The binder covered a surface of the DUF222 domain-containing protein from Mycobacteriaceae where an extended strand runs beside a helix. This surface offered backbone groups for hydrogen bonding, nonpolar side chains and a pair of positive charges. The binder was a 67-residue minibinder with one short strand and several helices.

Target sequence: MVLDLQRSIGNAAASQLLTQPTESPRSSPTSHGGGPSVSLHGDTSAEYDGGISNWAPRSMKRAKSCTDCPDDNPCLHAVGTFKVTYNAKVTIRMPDVPDGLTECQQRRVRAFLRDVLRPHENEHARRFRTYNGTTTHPIDFTGCGTAALQEHLQGIHDTEEAQRHSDADALSAAIDPFNKPIDLDCDS

Starting binder: KYNIFDYPPVIKKADEDEAELILEFVKNNFSKEAFKSILEEIRKHSGFSDEYIDELEKKIEERFEKR

Predicted structure:
Amino acid sequence: MVLDLQRSIGNAAASQLLTQPTESPRSSPTSHGGGPSVSLHGDTSAEYDGGISNWAPRSMKRAKSCTDCPDDNPCLHAVGTFKVTYNAKVTIRMPDVPDGLTECQQRRVRAFLRDVLRPHENEHARRFRTYNGTTTHPIDFTGCGTAALQEHLQGIHDTEEAQRHSDADALSAAIDPFNKPIDLDCDS
Amino acid sequence: KYNIFDYPPVIKKADEDEAELILEFVKNNFSKEAFKSILEEIRKHSGFSDEYIDELEKKIEERFEKR
Repeated sequence: MVLDLQRSIGNAAASQLLTQPTESPRSSPTSHGGGPSVSLHGDTSAEYDGGISNWAPRSMKRAKSCTDCPDDNPCLHAVGTFKVTYNAKVTIRMPDVPDGLTECQQRRVRAFLRDVLRPHENEHARRFRTYNGTTTHPIDFTGCGTAALQEHLQGIHDTEEAQRHSDADALSAAIDPFNKPIDLDCDS
Repeated sequence: KYNIFDYPPVIKKADEDEAELILEFVKNNFSKEAFKSILEEIRKHSGFSDEYIDELEKKIEERFEKR
């Protein structure tokens, strides 16, 4: 049975490795006809946490199968489970209704923001959130000391995080550029 | 690098190498507070004497200082 030390006893410095804000390209409506021209830009950004690692050893024992380990890093055999949990914090920033519009134009801008721009920004957020999840890696490692084990686990983490980060950014970027017209000709 | 270390609840006295390797890994990769917490879990659950645990802690501290 594995002792449940769910509490983070952890290395807070390690959990801060790869927090990086990512902003989507802006989205703009285009006005038509004899009405005023407005430019409205939404912004969706992601802060990736870089992955929070959990190491759960079932066995960590000295071994004899290594060759030429240094005295201060004797051969070890480690078996257990390595998990990484990823979370993206996503922020959507919607534009305000511009000044100087008539009441009809304001209603049309509010409807556009509600029905067109917000859903687009929500799709950016959904795509950024594909970063989220927990991965599980069975570990059966033999090497020279706990330093070698650390490097092995770090390599798994870093490779996986980089791919998840890149994939989420690419999915969000794929729905831009986004340009939709907005009809502000309320004289009809 | 690692925020959570799950430790087996019991280390029997015959598992002295395991206790040493686990504590060394924690010392190298986690905070001082995490090391003390895991050391206390081993003390409570392992069947090792307080004297042995104190000696093990000192051994690992000396090894860590040398690096």

All structures and binding outcomes here were computed, and none was measured. Each mutant carried one or more swaps in the binder and was compared with the working design, the best found up to that point.

## Mutant 1: L21V

Binder L21, on the second helix, rested against target M60, K61, R62 and L76. Swapping it for valine was predicted to weaken binding greatly, and the mutant could not be placed reliably on the target. Valine is shorter and less suited to helices, so it probably failed to fill the space leucine had occupied.

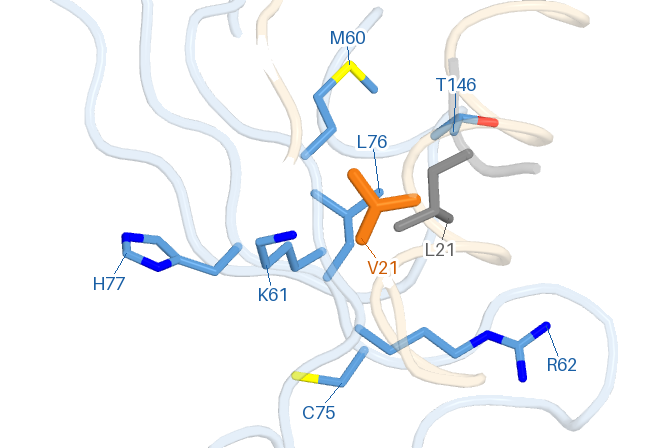
L21V is overlaid on the earlier pose near target M60, K61, R62 and L76, with the old side chain gray, the new one orange and target residues blue. Only one of the repeated predictions is pictured each time, with dashes for its possible hydrogen bonds; the text counts only contacts that most of the models share.

## Mutant 2: Y2R+D6E+P8T

In the binder, Y2 lay against target S53, D6 hydrogen-bonded to target N54, and P8 grazed target P57. The mutant was inferior by the score, with no dependable binding geometry. A longer acid at position 6 or the loss of proline's rigidity may have unsettled this segment, but the three effects could not be separated.

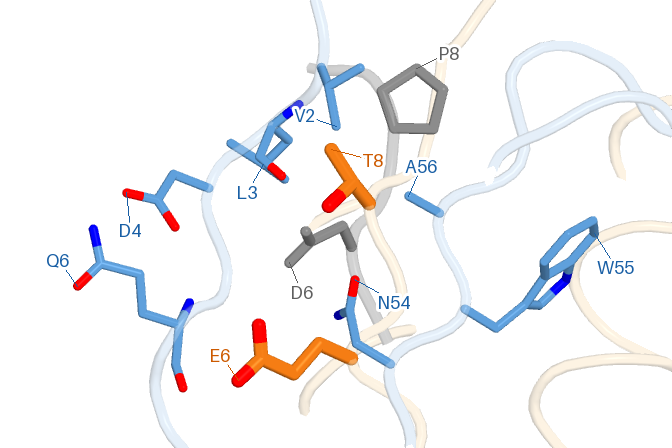
D6E and P8T are overlaid on the earlier pose near target N54, W55 and A56.

## Mutant 3: D6S+L21K+R67N

These swaps altered D6, the partner of target N54, along with the well-packed L21 and the terminal R67, which made no lasting contact. Computed binding fell sharply, and the binder's position became uncertain. Lysine at 21 was a likely cause, since it would bring a positive charge beside target K61 and R62.

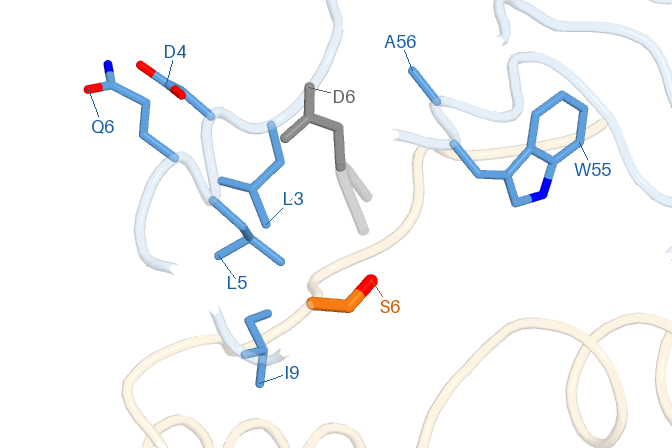
D6S is overlaid on the earlier pose near target L5, W55 and A56.

## Mutant 4: I4A+D6E+E18K

Binder I4 shared a backbone hydrogen bond with target S53, and D6 bonded to target N54. Binder E18 touched target M60 and formed a salt bridge with target K61. The swaps were expected to reduce affinity severely, and no convincing complex emerged. Plausibly, E18K turned attraction into repulsion, while alanine supported the strand less well than isoleucine.

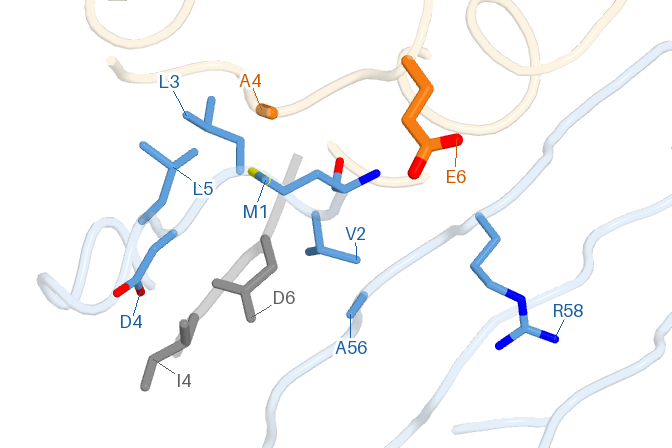
I4A and D6E are overlaid on the earlier pose near target V2, L3 and A56.

## Mutant 5: F5H+L21D+S37Y

Binder F5 packed against target W55, L21 filled its site by target M60 and L76, and S37 had no regular partner. This mutant was far inferior by the score and lacked a trustworthy pose. Two hydrophobic contact residues had become polar. Aspartate might seem suited to target K61 and R62, but position 21 probably needed to cover the nonpolar stems of those side chains.

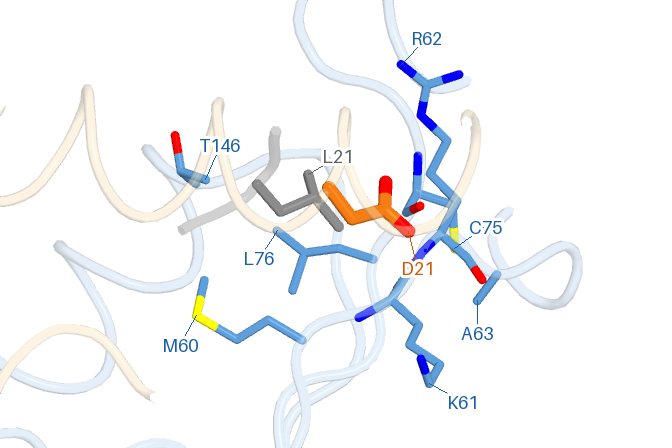
L21D is overlaid on the earlier pose near target M60, K61, R62 and L76.

## Mutant 6: I22M+F30H+A34V

Of these binder residues, only I22 consistently touched the target, at M60. Computed binding went down, and the docking was unresolved. The contacts explained little here, although the swaps may have disturbed the packing of the binder's own helices.

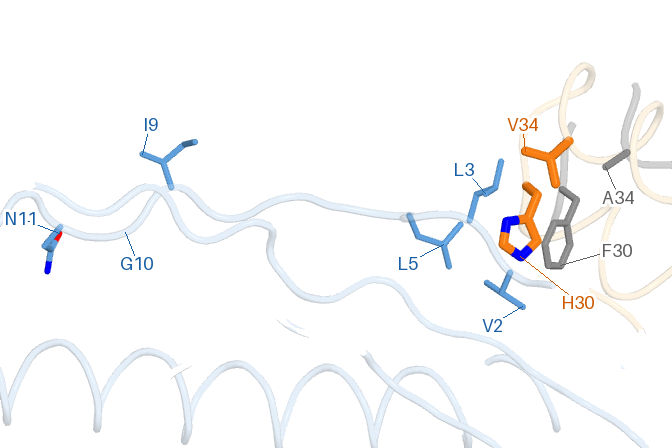
F30H and A34V are shown with target V2, L3, L5 and I9.

## Mutant 7: N3F

N3, in the binder's strand, only brushed target I52 and S53. Phenylalanine there was predicted to strengthen binding, and the mutant became the working design.

The new ring packed against target W55, Q150 and L153, apparently covering a largely nonpolar patch between strand and helix that asparagine had left unused. The pose also shifted. Binder K1 reached target H157, and binder Y2 gained packing on target I52 and a backbone hydrogen bond with target S53, while binder I22 left target M60. One side chain thus seemed to improve the seating of its neighbors.

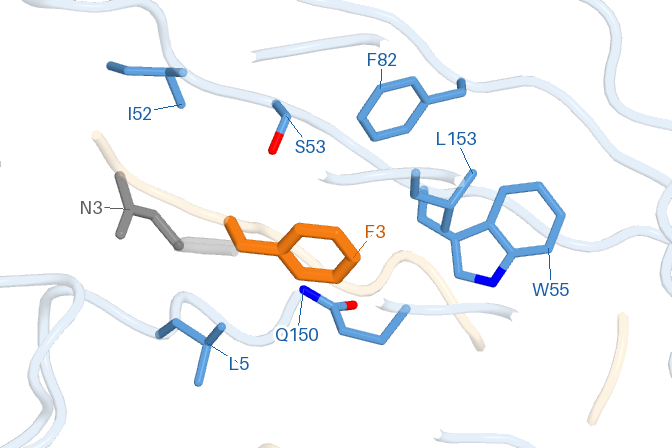
N3F is shown with target W55, F82, Q150 and L153.

## Mutant 8: L21F+E24R+S37P

Binder L21 still occupied its site, whereas E24 and S37 just skimmed target T146 and M1, respectively. Together the swaps were expected to reduce affinity greatly, leaving no reliable pose. Each carried a risk: a bulky ring in leucine's place, a positive charge on the helix facing target R62, and a proline within another helix.

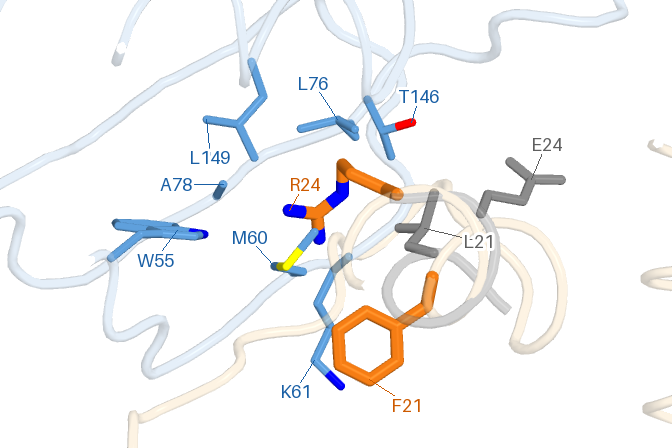
L21F and E24R are overlaid on the earlier pose near target M60, K61, L76 and T146.

## Mutant 9: K1N+I4V+Y7D

Binder K1 touched target G50 and H157 and formed a salt bridge with target D158. Binder I4 packed on target I52 and N54 while its backbone paired with target S53 and W55; Y7 had no persistent contact. Computed binding dropped steeply, and no clear arrangement was found. Trimming I4 may have loosened the strand pairing, though either of the other swaps could have contributed.

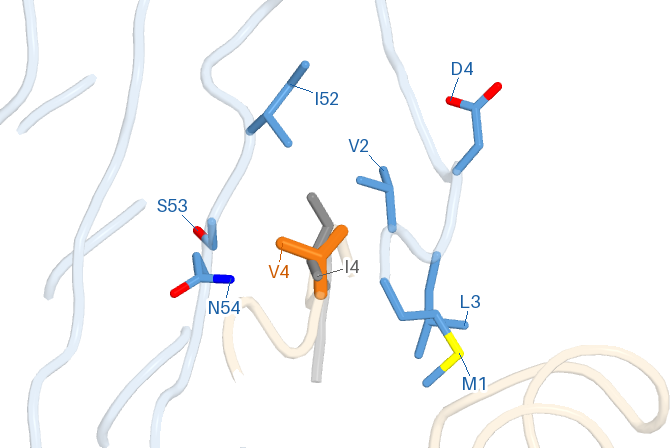
I4V is shown with target I52, S53 and N54.

## Mutant 10: Y2I+D6V+L21Q

Binder Y2 and D6 made backbone bonds to target S53 and W55 and packed on target I52 and A56, respectively. L21 remained against target M60 and L76. The mutant was much inferior by the score, and its placement was unreliable. Backbone bonds can survive a side-chain swap, so suspicion fell mainly on the polar glutamine at 21.

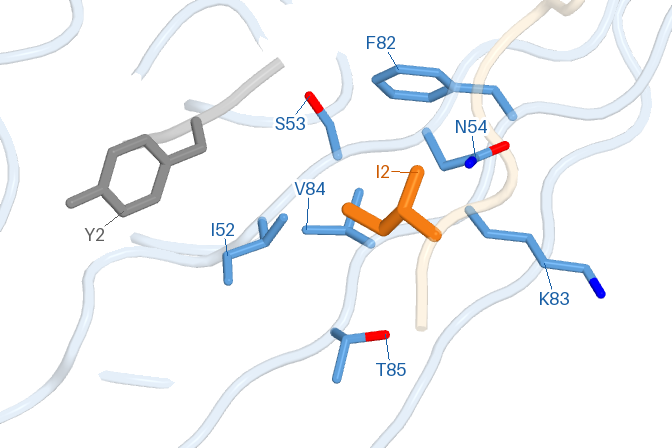
Y2I is overlaid on the earlier pose near target I52, S53 and N54.

## Mutant 11: L21F

Here binder L21, nestled among target M60, K61, R62 and L76, was changed alone. Phenylalanine was predicted to weaken binding drastically and gave no credible pose. This swap could therefore have accounted for mutant 8 by itself. With both a smaller and a larger hydrophobic residue faring badly, the site appeared to select for leucine's shape.

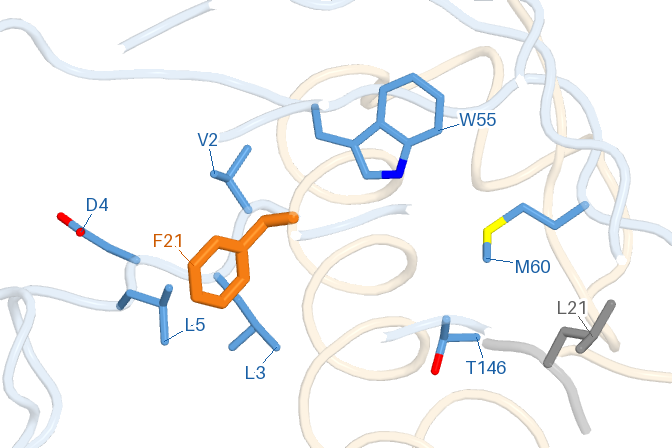
L21F is overlaid on the earlier pose near target W55, M60 and T146.

## Mutant 12: K1G+V10I+I38A

Binder K1 held its salt bridge to target D158, V10 rested on target P57, and I38 had no stable contact with the target. Computed binding rose sharply, and all three swaps were carried forward.

G1 lay lightly along target D49, G50, G51 and H157, while I10 reached target R58 as well as P57. Binder F3 gained target F82 and binder F5 gained target M60, although binder I4 lost its packing on target I52. The larger isoleucine and a less crowded chain end may have let the strand settle better, but no swap was tested alone. The lysine's salt bridge was evidently dispensable.

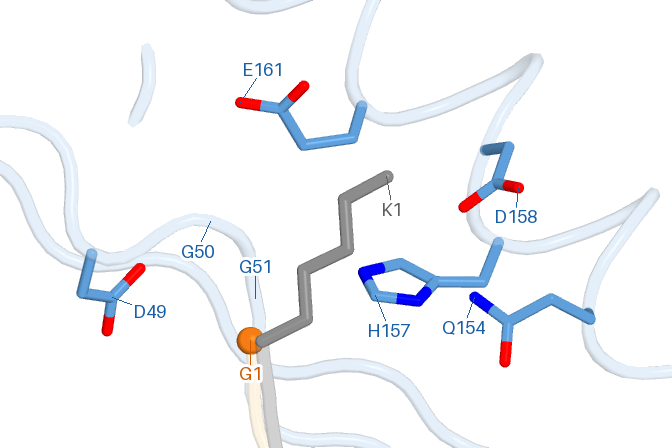
K1G is shown with target D49, G50, G51, H157 and D158.

## Mutant 13: F5I+D6W+Y7V

Binder F5 now spanned target W55, P57 and M60. D6 paired with the backbone of target W55 and touched target A56, and Y7 grazed target P57. The swaps were expected to reduce affinity substantially.

In a shifted pose, I5 kept only target W55, W6 reproduced the aspartate's contacts, and V7 made no steady ones. Binder F3 picked up target S53, while binder I4 lost target N54. The likeliest cost was losing the broad ring that had bridged three nonpolar residues.

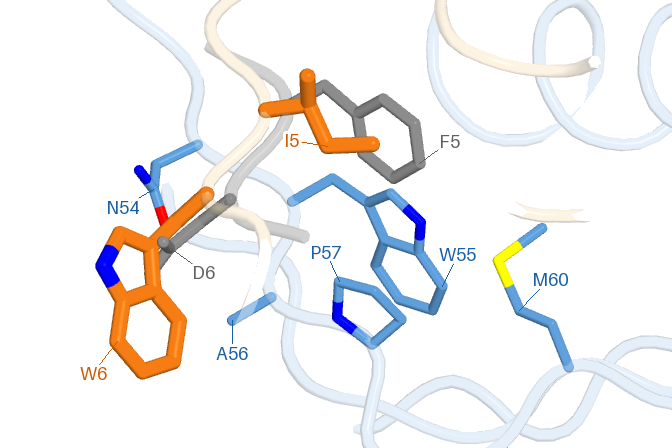
F5I and D6W are shown with target W55, A56, P57 and M60.

## Mutant 14: I4H+Y7M+D15W

Binder I4 paired with the target strand and packed on its N54, Y7 lightly touched target P57, and D15 formed a salt bridge with target K61. The mutant proved far inferior by the score, with no well-defined complex. It had given up a charge pair and a strand-favoring residue, and either loss might have mattered.

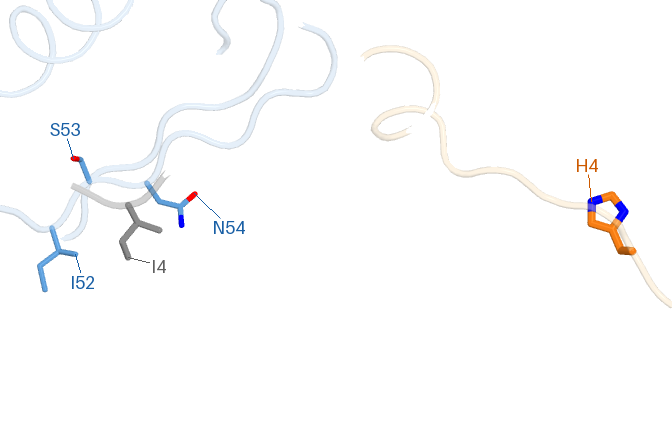
I4H is overlaid on the earlier pose near target I52, S53 and N54.

## Mutant 15: Y2R+N29T+A34E

Binder Y2 made backbone bonds with target G51 and S53 and packed on target I52. Binder N29 touched target Q150, and A34 had no regular partner. This combination was predicted to strengthen binding and became the working design.

R2 and T29 kept the same partners, and E34 found none, so the contacts did not explain the gain. Position 2 seemed to work largely through its backbone, with arginine's long stem standing in for the ring. Y2R had also appeared in mutant 2, a reminder that a swap cannot be judged from one combination.

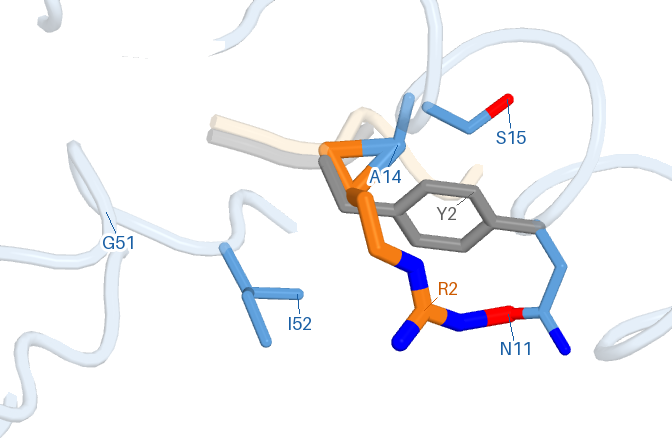
Y2R is shown near target G51 and I52, with the old binder overlaid on the new pose.

## Mutant 16: P8L+E24L+E41D

Binder P8 packed on target V2, E24 now formed a salt bridge with target R62, and E41 had no consistent contact. Computed binding was essentially unchanged, and the working design was retained. L8 lost its contact, while L24 and D41 only brushed target T146 and M1, respectively. The lost interactions were probably peripheral, and binder E20 could still offer target R62 an acid.

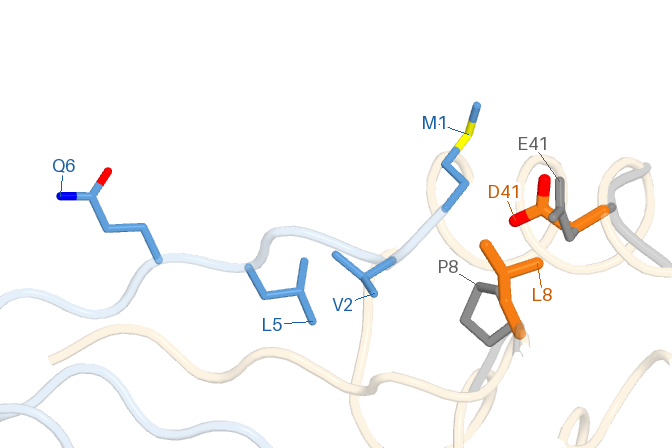
P8L and E41D are shown with target M1, V2, L5 and Q6.

## Mutant 17: L21F+K36L+K59R

Binder L21 retained its partners, target M60, K61, R62 and L76, whereas neither lysine steadily touched the target. The mutant was expected to reduce affinity markedly and could not be docked with confidence. As in mutant 11, the ring probably fitted poorly, even with the improvements made elsewhere.

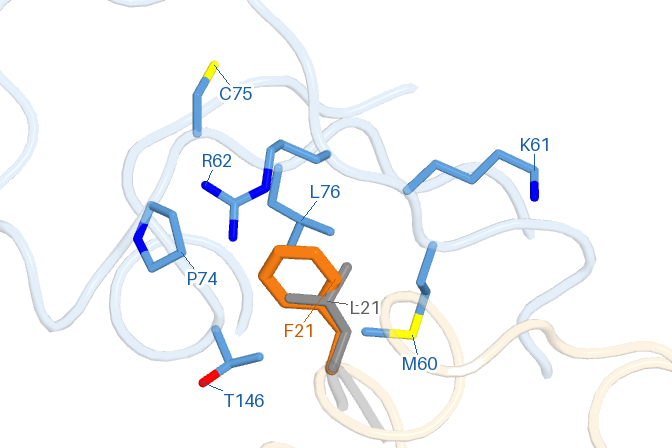
L21F is shown with target M60, K61, R62 and L76.

## Mutant 18: K12E

K12, on the binder's first helix, made no lasting contact with the target. Reversing its charge left the mutant about level by the score, and the swap was not kept. Glutamate found no partner either, suggesting that charge mattered little this far from the interface.

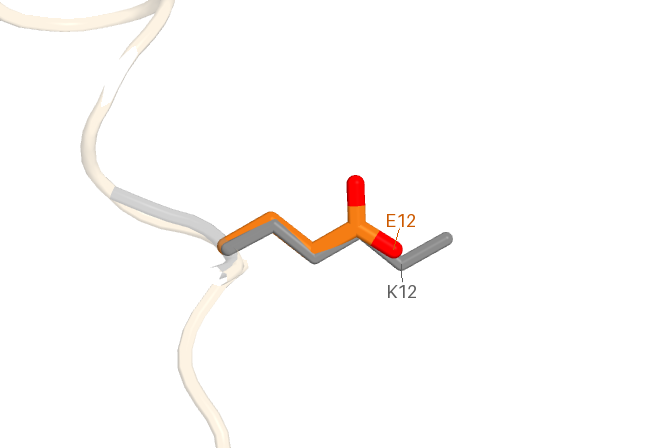
K12E is shown with no target residue close enough to be drawn.

## What the target wants

The best design was mutant 15, which combined K1G+Y2R+N3F+V10I+N29T+A34E+I38A. It was far superior to the start by the score, and its interface was predicted with confidence.

Final binder: GRFIFDYPPIIKKADEDEAELILEFVKNTFSKEEFKSALEEIRKHSGFSDEYIDELEKKIEERFEKR

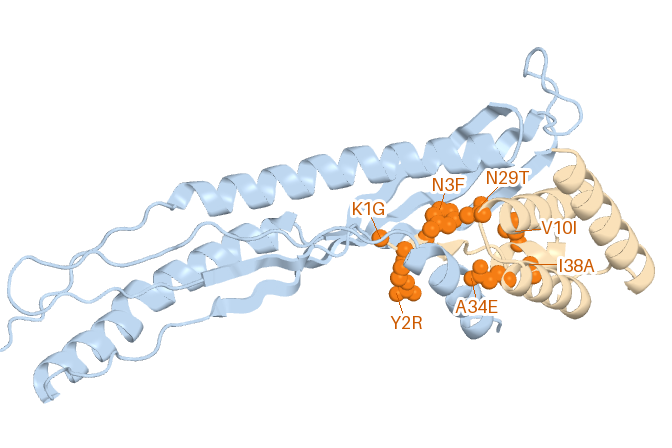
The final complex is shown with the target pale blue, the binder pale orange and side chains that differ from the start as orange spheres.

The predictions favored a binder strand, with its flanking residues, that paired backbone to backbone along target D49 to W55. Position 2 accepted tyrosine or arginine, and every mutant replacing I4 lost ground. Phenylalanine suited position 3, against target W55, F82 and L153, and position 5, against target W55, P57 and M60. Only the gain at position 3 was isolated. Glycine at 1 and isoleucine at 10, beside target P57 and R58, belonged to the largest improvement.

On the second helix, the predictions favored leucine at 21, packed against target M60, K61, R62 and L76. Binder F25, never varied, linked target W55 and M60 to the target helix. Acids surrounded this nonpolar center, with binder D15 and E18 meeting target K61, and binder E20 and E24 meeting target R62, though E24 appeared expendable.

The clearest thing to avoid was any change in size or polarity at position 21. On the less direct evidence of combined swaps, the predictions also disfavored replacing F5 or D6 and removing the acids that faced target K61.